Substitutions in a nanobody against an Acaryochloris TPR domain protein

The target, a TPR domain protein from Acaryochloris (possibly one domain of it): MALLLMLCSRVAIASENNLAGLIRQGQVHFQQGQYRDAIATFTQAILLNPDSATPYFYRGKVRFELEDDFGALEDFDDAVQRNARFAEAYLYRGSVRLSLGDQTNGLVDLRQAAGLFSQQGNQKEYQRAIQLIRQFNPDLTP

The starting nanobody: QVQLQESGGGLVQAGGSLRLSCAASGSLSSNYVAGWYRQAPGKQREFVAISFVFLTLYAGSVKGRFTISRDNAKNTVYLQMNSLEPEDTAVYYCNVLNNKDHYWGQGTQVTVSA

Predicted starting complex, target first:
């Protein structure tokens, strides 16, 4: 009984450390321009814990950098499904939708991101969302 | 007040390259947003590329072919256009968002012949 509980606790701790470690490793790959390795590493994090929103979000960012808009959209969808208050995932999903020409739904996502950033006290990210919204205002003309 | 001057437009054959420049005069904040938009005859204006401090965004139709860049020391924004196609024919406009105000250039014509 006690030994099994200790082993289960060690596996749970190792699993959490492995998830955090995989996320950090994937971010390092991304920073170094090793995009295929970054995607593979975030995919390993997803397989380790498929309920975590964070690896989906970061894989989506790599796919967006690779100009894989549909793959990025799918990953940002998965991130917000796992965490409906993931403001930055809405920000990036909105941005991908703008790239795909879906301005209406893109702006809906950007306003959702702005609202969440405001509720969370994140003024810097709120201003970033506002800048995006301003550049895609329907009344913007030369 | 910011004034924008565009240059680098012209006529090019399909597959060719052009580089557009947008020189800004006046005082720009360190976090200004710059972008390129285009409007073809009979079509709505569409964004081409926008350079935010935290993110660069490209229209899907130009990804992999166009690159926005800027030189903040010169207050100049560039659009490198490679592998040009006839569908890229349009008037290209530079835009700057500085503090809360949008500024526009007068536009430069890009014509891509088959």
């Amino acid at each position: 009984m006690a030994l099994l509980l200790m082993l289960c606790s060690r596996v749970a701790i190792a699993s959490e450390n492995n998830l955090a470690g995989l996320i950090r490793q994937g971010q390092v790959h991304f920073q170094q321009g090793q995009y295929r390795d970054a995607i593979a590493t975030f995919t390993q994090a997803i397989l380790l814990n498929p309920d975590s929103a964070t690896p989906y979000f970061y894989r989506g960012k790599v796919r967006f950098e690779l100009e894989d808009d549909f793959g990025a959209l799918e990953d940002f969808d998965d991130a917000v499904q796992r965490n409906a208050r993931f403001a930055e995932a809405y920000l990036y999903r909105g941005s991908v939708r703008l790239s795909l020409g879906d301005q209406t739904n893109g702006l809906v996502d950007l306003r959702q991101a702005a609202g969440l950033f405001s509720q969370q006290g994140n003024q810097k990210e709120y201003q970033r969302a506002i800048q995006l919204i301003r550049q895609f205002n329907p009344d913007l003309t030369p | 007040q910011v004034q924008l001057q565009e240059s680098g437009g012209g006529l090019v054959q399909a597959g060719g390259s052009l580089r557009l420049s947008c020189a800004a005069s006046g005082s720009l904040s360190s976090n200004y947003v710059a972008g390129w938009y285009r409007q073809a005859p009979g079509k709505q204006r569409e964004f081409v590329a926008i350079s935010f401090v935290f993110l660069t965004l490209y229209a899907g139709s130009v990804k992999g072919r166009f690159t926005i860049s800027r030189d903040n020391a010169k207050n100049t924004v560039y659009l490198q256009m490679n592998s040009l196609e006839p569908e890229d024919t349009a008037v290209y406009y530079c835009n700057v968002l500085n503090n809360k105000d949008h500024y526009w250039g007068q536009g430069t014509q890009v014509t891509v012949s088959a």

The site is mostly helical. Target residues F64, L91, Y92, L98, L132 and F136 offer hydrophobic surface, while S99, Q131 and Q135 offer hydrogen bonds, with E67, D69, R128 and R134 adding charge. The nanobody meets them with its three CDR loops and part of its framework. Numbering runs sequentially along each chain and follows no antibody scheme, and every substitution is in the binder. All structures and outcomes here are predictions from a model, untested by experiment.

1. Binder N95, in CDR3, hydrogen-bonds to target Q135. What happens with N95L, which puts a hydrocarbon of similar size in place of the amide? Result: The design ranks far lower, and the starting sequence stays. No reliable pose emerges, but leucine's side chain cannot hydrogen-bond, so it plausibly deprives Q135 of a polar partner.

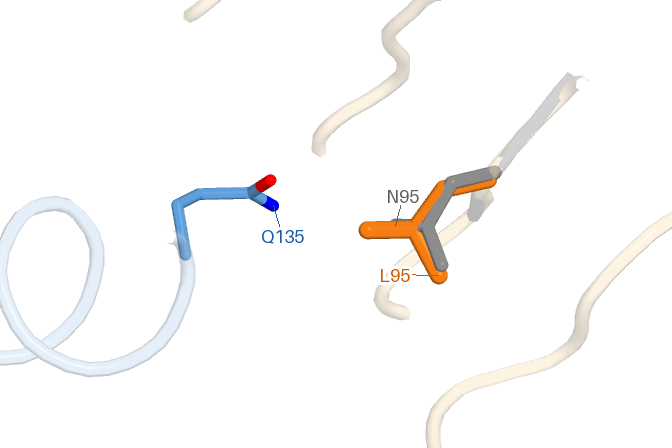
N95L beside target Q135, with the old side chain in gray, the new one in orange and the target in blue. These views use one predicted model apiece and draw its polar contacts as dashes; some don't hold up in repeat predictions, and the text doesn't count them.

2. In CDR2, binder F52 rests against target Q131, L132 and Q135, while N99 in CDR3 only grazes target R134. How does F52L/N99G fare? Result: It ranks higher and becomes the best design so far. L52 keeps Q131 and L132 but releases Q135. Binder N95 and K100 gain backbone hydrogen bonds to target Q135 and R134, respectively, although binder R45 loses some hold on the target's tail. A smaller side chain or a more flexible loop may let the binder settle differently, and neither substitution can be credited alone.

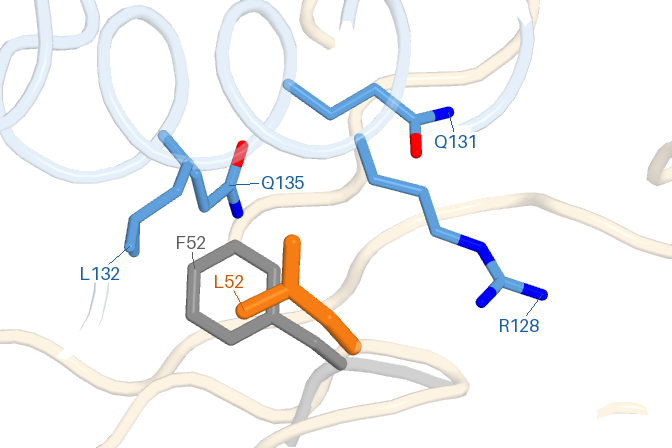
F52L among target R128, Q131, L132 and Q135.

3. Binder G35, in CDR1, scarcely reaches target Q135, and I50, in CDR2, lies against target L132, Q135 and F136. What does G35A/I50L do? Result: The pair ranks lower and is dropped. L50 loses Q135, and A35 adds no real contact. The extra methyl group or the shifted branch may disturb the fit around that glutamine.

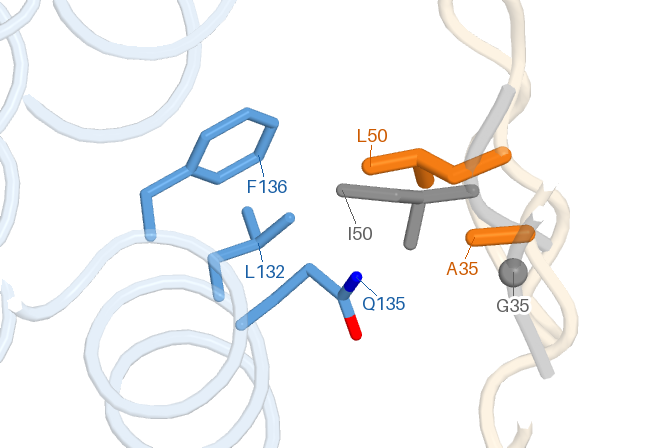
G35A/I50L with target L132, Q135 and F136.

4. Binder A34, in CDR1, makes only glancing contact with target Q135. Does adding a hydroxyl through A34S matter? Result: The ranking hardly moves, and alanine stays. Serine is just as marginal to the interface, which may explain the tie, though binder N31 loses its backbone hydrogen bond to target Q131.

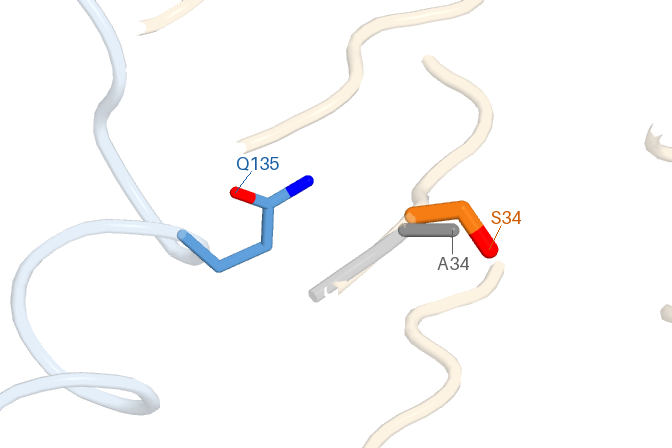
A34S near target Q135.

5. Binder L55, in CDR2, leans on the rings of target F64 and Y92. What follows from L55P? Result: It is predicted to destabilize the complex greatly and is discarded. Proline still touches both rings, but binder L52 loses target Q131 and binder N95 loses its backbone bond to Q135. Proline's constrained backbone may distort the loop even while local packing survives.

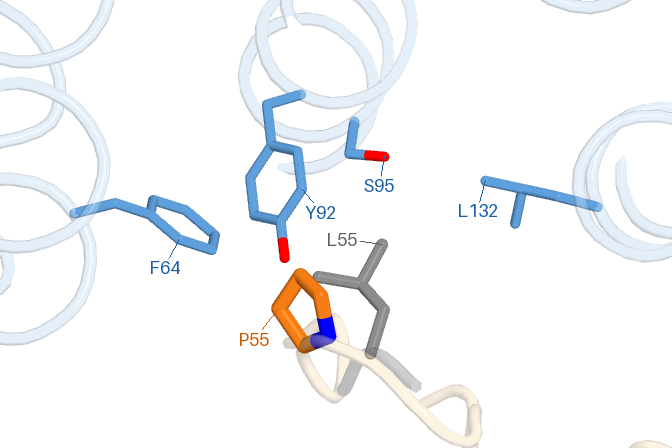
L55P with target F64, Y92, S95 and L132.

6. In CDR3, binder L97 lies along target R134. How does the polar substitution L97N compare? Result: This round ranks lower, so leucine remains. N97 only brushes target Q131, R134 and Q135. Arginine has a hydrocarbon stem beneath its charged tip, and leucine probably covers such a surface better than a small amide does.

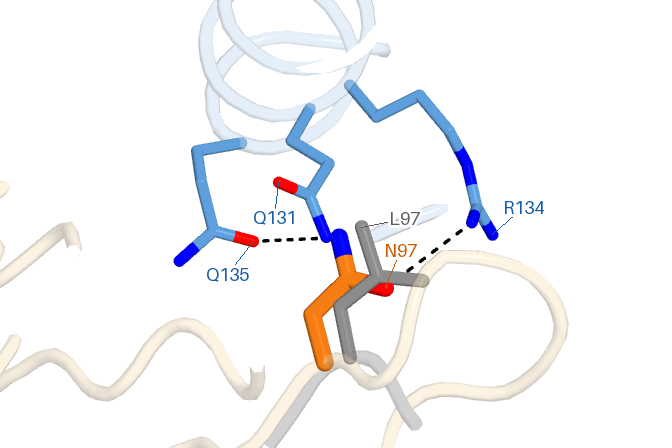
L97N beside target Q131, R134 and Q135.

7. Binder F54, in CDR2, contacts target L91 and R128. What comes of giving its ring a hydroxyl with F54Y? Result: The design ranks about level, and the substitution is not kept. Y54 trades that packing for a backbone hydrogen bond to R128, which binder L52 and V53 also engage, while binder N95 loses its bonds to target Q135. The gains and losses may cancel.

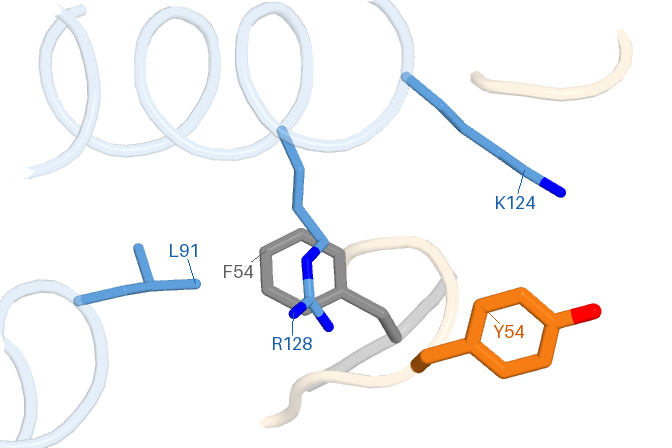
F54Y with target L91, K124 and R128.

8. Binder I50 still sits against target L132, Q135 and F136. What about I50T, smaller and more polar but likewise branched at the beta carbon? Result: Predicted stability is essentially unchanged, and isoleucine stays. T50 keeps F136 and hydrogen-bonds to Q135, while binder Y37 loses a hydrogen bond to that same residue. The new bond seems to replace an existing one without adding much.

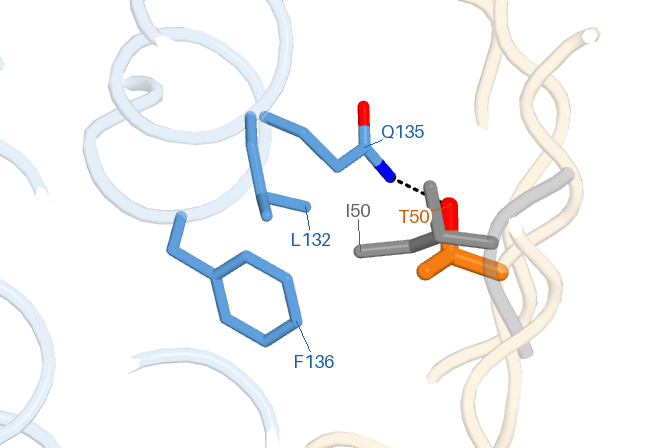
I50T against target L132, Q135 and F136.

9. Binder Y58, in CDR2, meets target S99 through a backbone hydrogen bond. What is the effect of shortening its side chain with Y58S? Result: The variant ranks far lower and is set aside. The backbone bond survives, although binder L52 and F54 lose packing on target Q131 and L91. The position's own contacts do not explain the drop; perhaps the ring supports the nanobody's local structure.

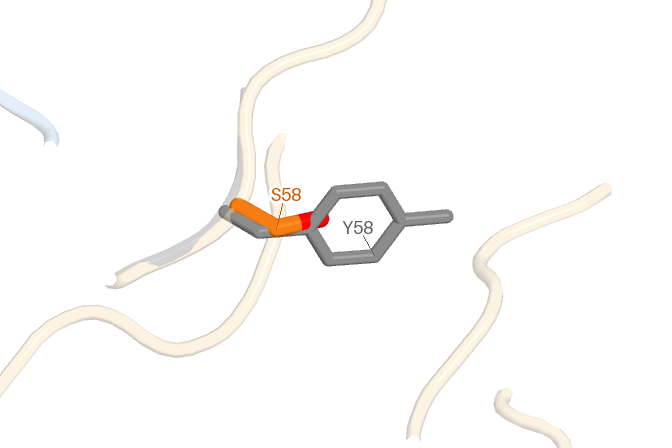
Y58S, with no target residue near enough to be drawn.

10. Binder F54 rests on target L91 and R128. How does the larger ring of F54W do there? Result: F54W is predicted to stabilize the complex and joins the best design so far. W54 keeps both contacts and also reaches target Y92 and L132, while binder L55 gives up Y92. The broad indole plausibly covers this patch more fully, though coverage need not be the only way to suit the position.

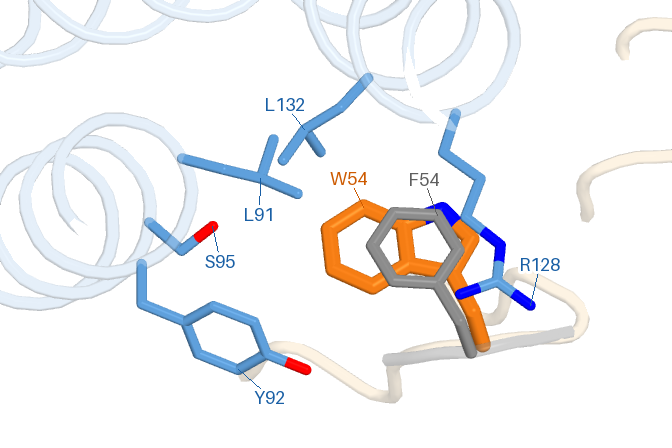
F54W among target L91, Y92, S95, R128 and L132.

11. Binder I50 now touches target Q135 and F136. What if I50K brings in a positive charge? Result: The ranking falls sharply, and I50 is retained. The model cannot place this binder with confidence. Since polar threonine is tolerated here, the likely trouble is lysine's length or the cost of burying its charge.

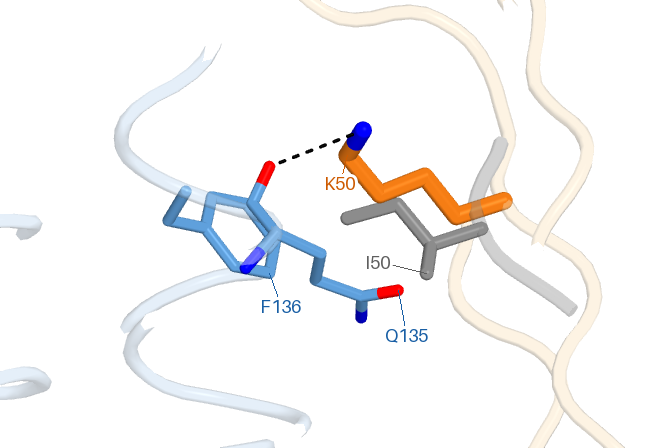
I50K beside target Q135 and F136.

12. Binder L57, in CDR2, nestles against target S95, L98 and S99, and binder L97 against target R134. Where does L57V/L97F, shrinking one and enlarging the other, leave the design? Result: It ranks far lower, and both leucines stay. There is no dependable pose to inspect. Valine may fall short of its partners or phenylalanine may crowd R134, and this round cannot separate the two.

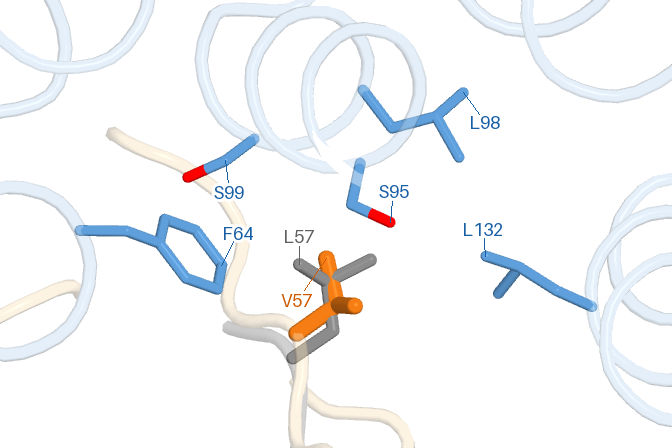
L57V with target F64, S95, L98, S99 and L132.

13. Binder W54 spans target L91, Y92, R128 and L132. What happens when W54Q exchanges the ring for a flexible amide? Result: The two designs rank about the same, and tryptophan is kept. Q54 loses that packing but makes a backbone hydrogen bond to R128, while binder I50 and L52 pick up target L132 and R128. As with tyrosine, an alternative set of contacts appears to compensate.

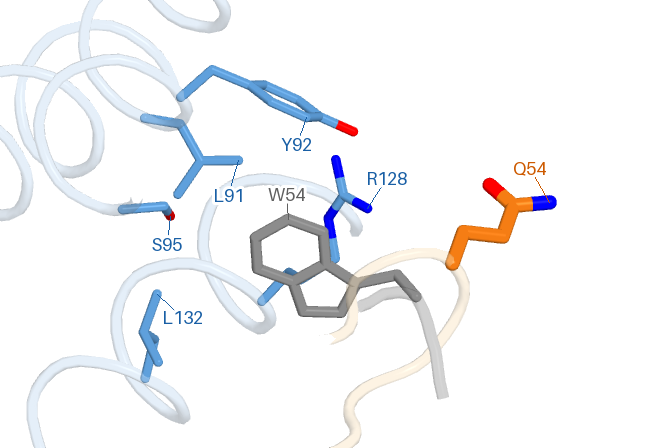
W54Q among target L91, Y92, S95, R128 and L132.

14. Binder L57 contacts target L98 along with the serines S95 and S99. How does this mixed surface receive L57D? Result: The substitution is predicted to destabilize the complex severely and is not carried forward. The binder's placement becomes uncertain. Aspartate probably removes hydrophobic contact while forcing a charge to shed its water.

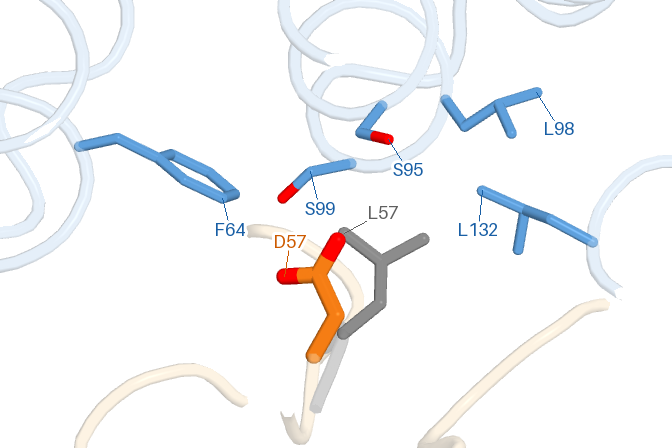
L57D laid onto the earlier design's pose, with target F64, S95, L98, S99 and L132.

15. Binder L55 now packs against target F64, and binder G99 is only just in reach of target R134. What does L55D/G99A bring? Result: This pair ranks far lower, yields no trustworthy pose and is dropped. A carboxylate against the F64 ring is a reasonable suspect, but alanine could also restrict CDR3, so the cause remains open.

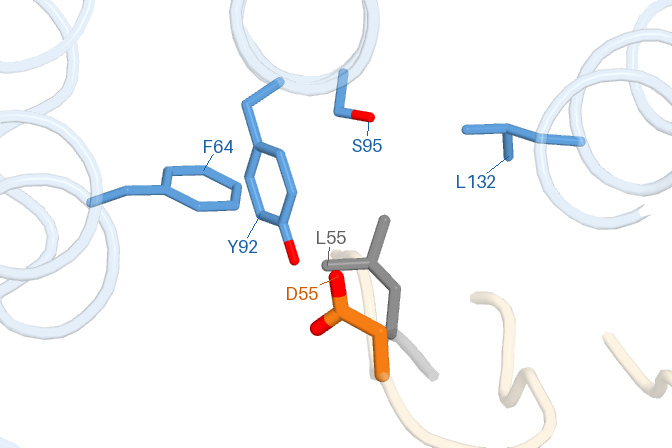
L55D overlaid on the earlier design's pose, with target F64, Y92, S95 and L132.

16. Return to binder L57 and its target partners S95, L98 and S99. Does L57E, with a longer reach than aspartate, behave differently? Result: It too ranks far below the best design so far, and leucine stays. Again no clear pose is found. The failure of both acids suggests that negative charge suits this spot poorly at either length.

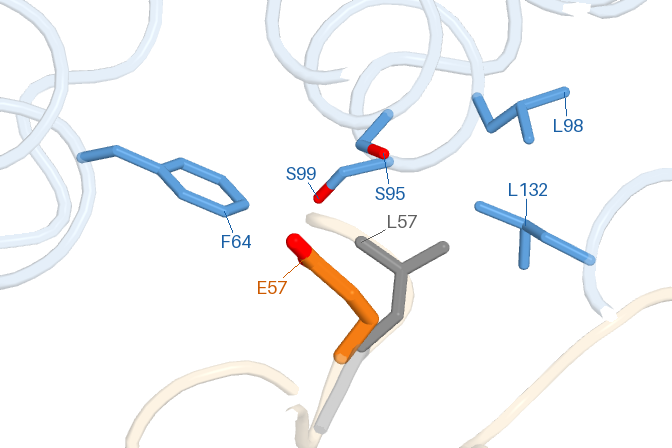
L57E placed on the earlier design's pose, with target F64, S95, L98, S99 and L132.

17. In CDR1, binder V33 lies against target Q131 and Q135. How does the smaller, polar side chain of V33S compare? Result: The design ranks higher, and V33S is carried forward. S33 stays in contact with both glutamines and now hydrogen-bonds to them. Binder A34 adds a backbone bond to Q135, and binder Y37 and L55 gain target P138 and L132. A small hydroxyl likely satisfies amides that valine could only cover.

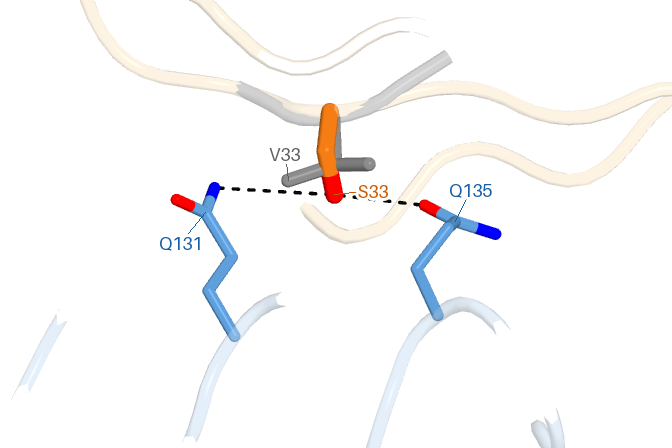
V33S beside target Q131 and Q135.

18. Binder K100, in CDR3, makes a backbone hydrogen bond to target R134. What does removing the side chain through K100G change? Result: The ranking is about even, so lysine remains. G100 makes the same backbone bond, suggesting that the side chain contributes little on balance.

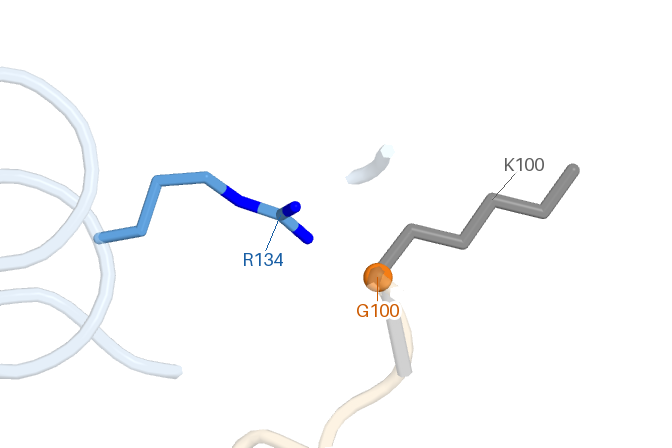
K100G next to target R134.

The best design overall comes from round 17, carries V33S/F52L/F54W/N99G and ranks far higher than the start, with a confidently predicted interface.

Its sequence: QVQLQESGGGLVQAGGSLRLSCAASGSLSSNYSAGWYRQAPGKQREFVAISLVWLTLYAGSVKGRFTISRDNAKNTVYLQMNSLEPEDTAVYYCNVLNGKDHYWGQGTQVTVSA

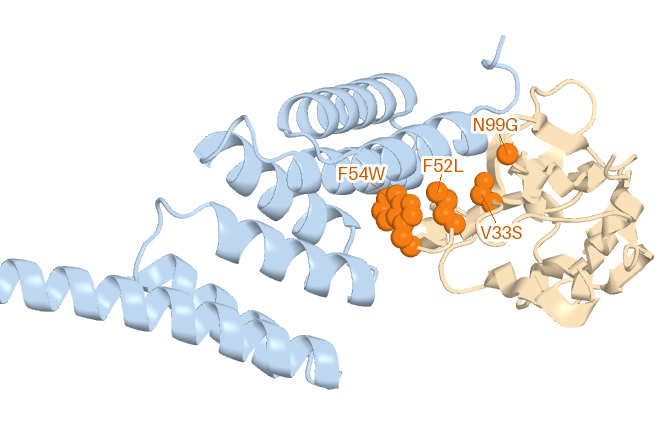
The whole final complex, with the target in pale blue, the binder in pale orange and the side chains that differ from the start as orange spheres.

What, then, does this target want from a binder? Around target Q131 and Q135, the predictions favor hydrogen-bonding partners: a small serine at binder position 33 and asparagine at 95, alongside framework Y37. Across the hydrophobic surface they favor uncharged CDR2 side chains, with leucine at 57 against target L98, leucine at 55 against target F64, and isoleucine or threonine at 50 against target F136. Tryptophan at 54 improves on phenylalanine, yet glutamine does about as well as tryptophan, so a large ring is optional. Leucine at 97 suits target R134, and binder L52 and G99 are supported only as a pair.

The predictions argue against acids at binder position 57 and possibly 55, lysine at 50, proline at 55 and leucine at 95. They also favor keeping binder Y58, whose side chain appears to matter even though its bond to the target runs through the backbone.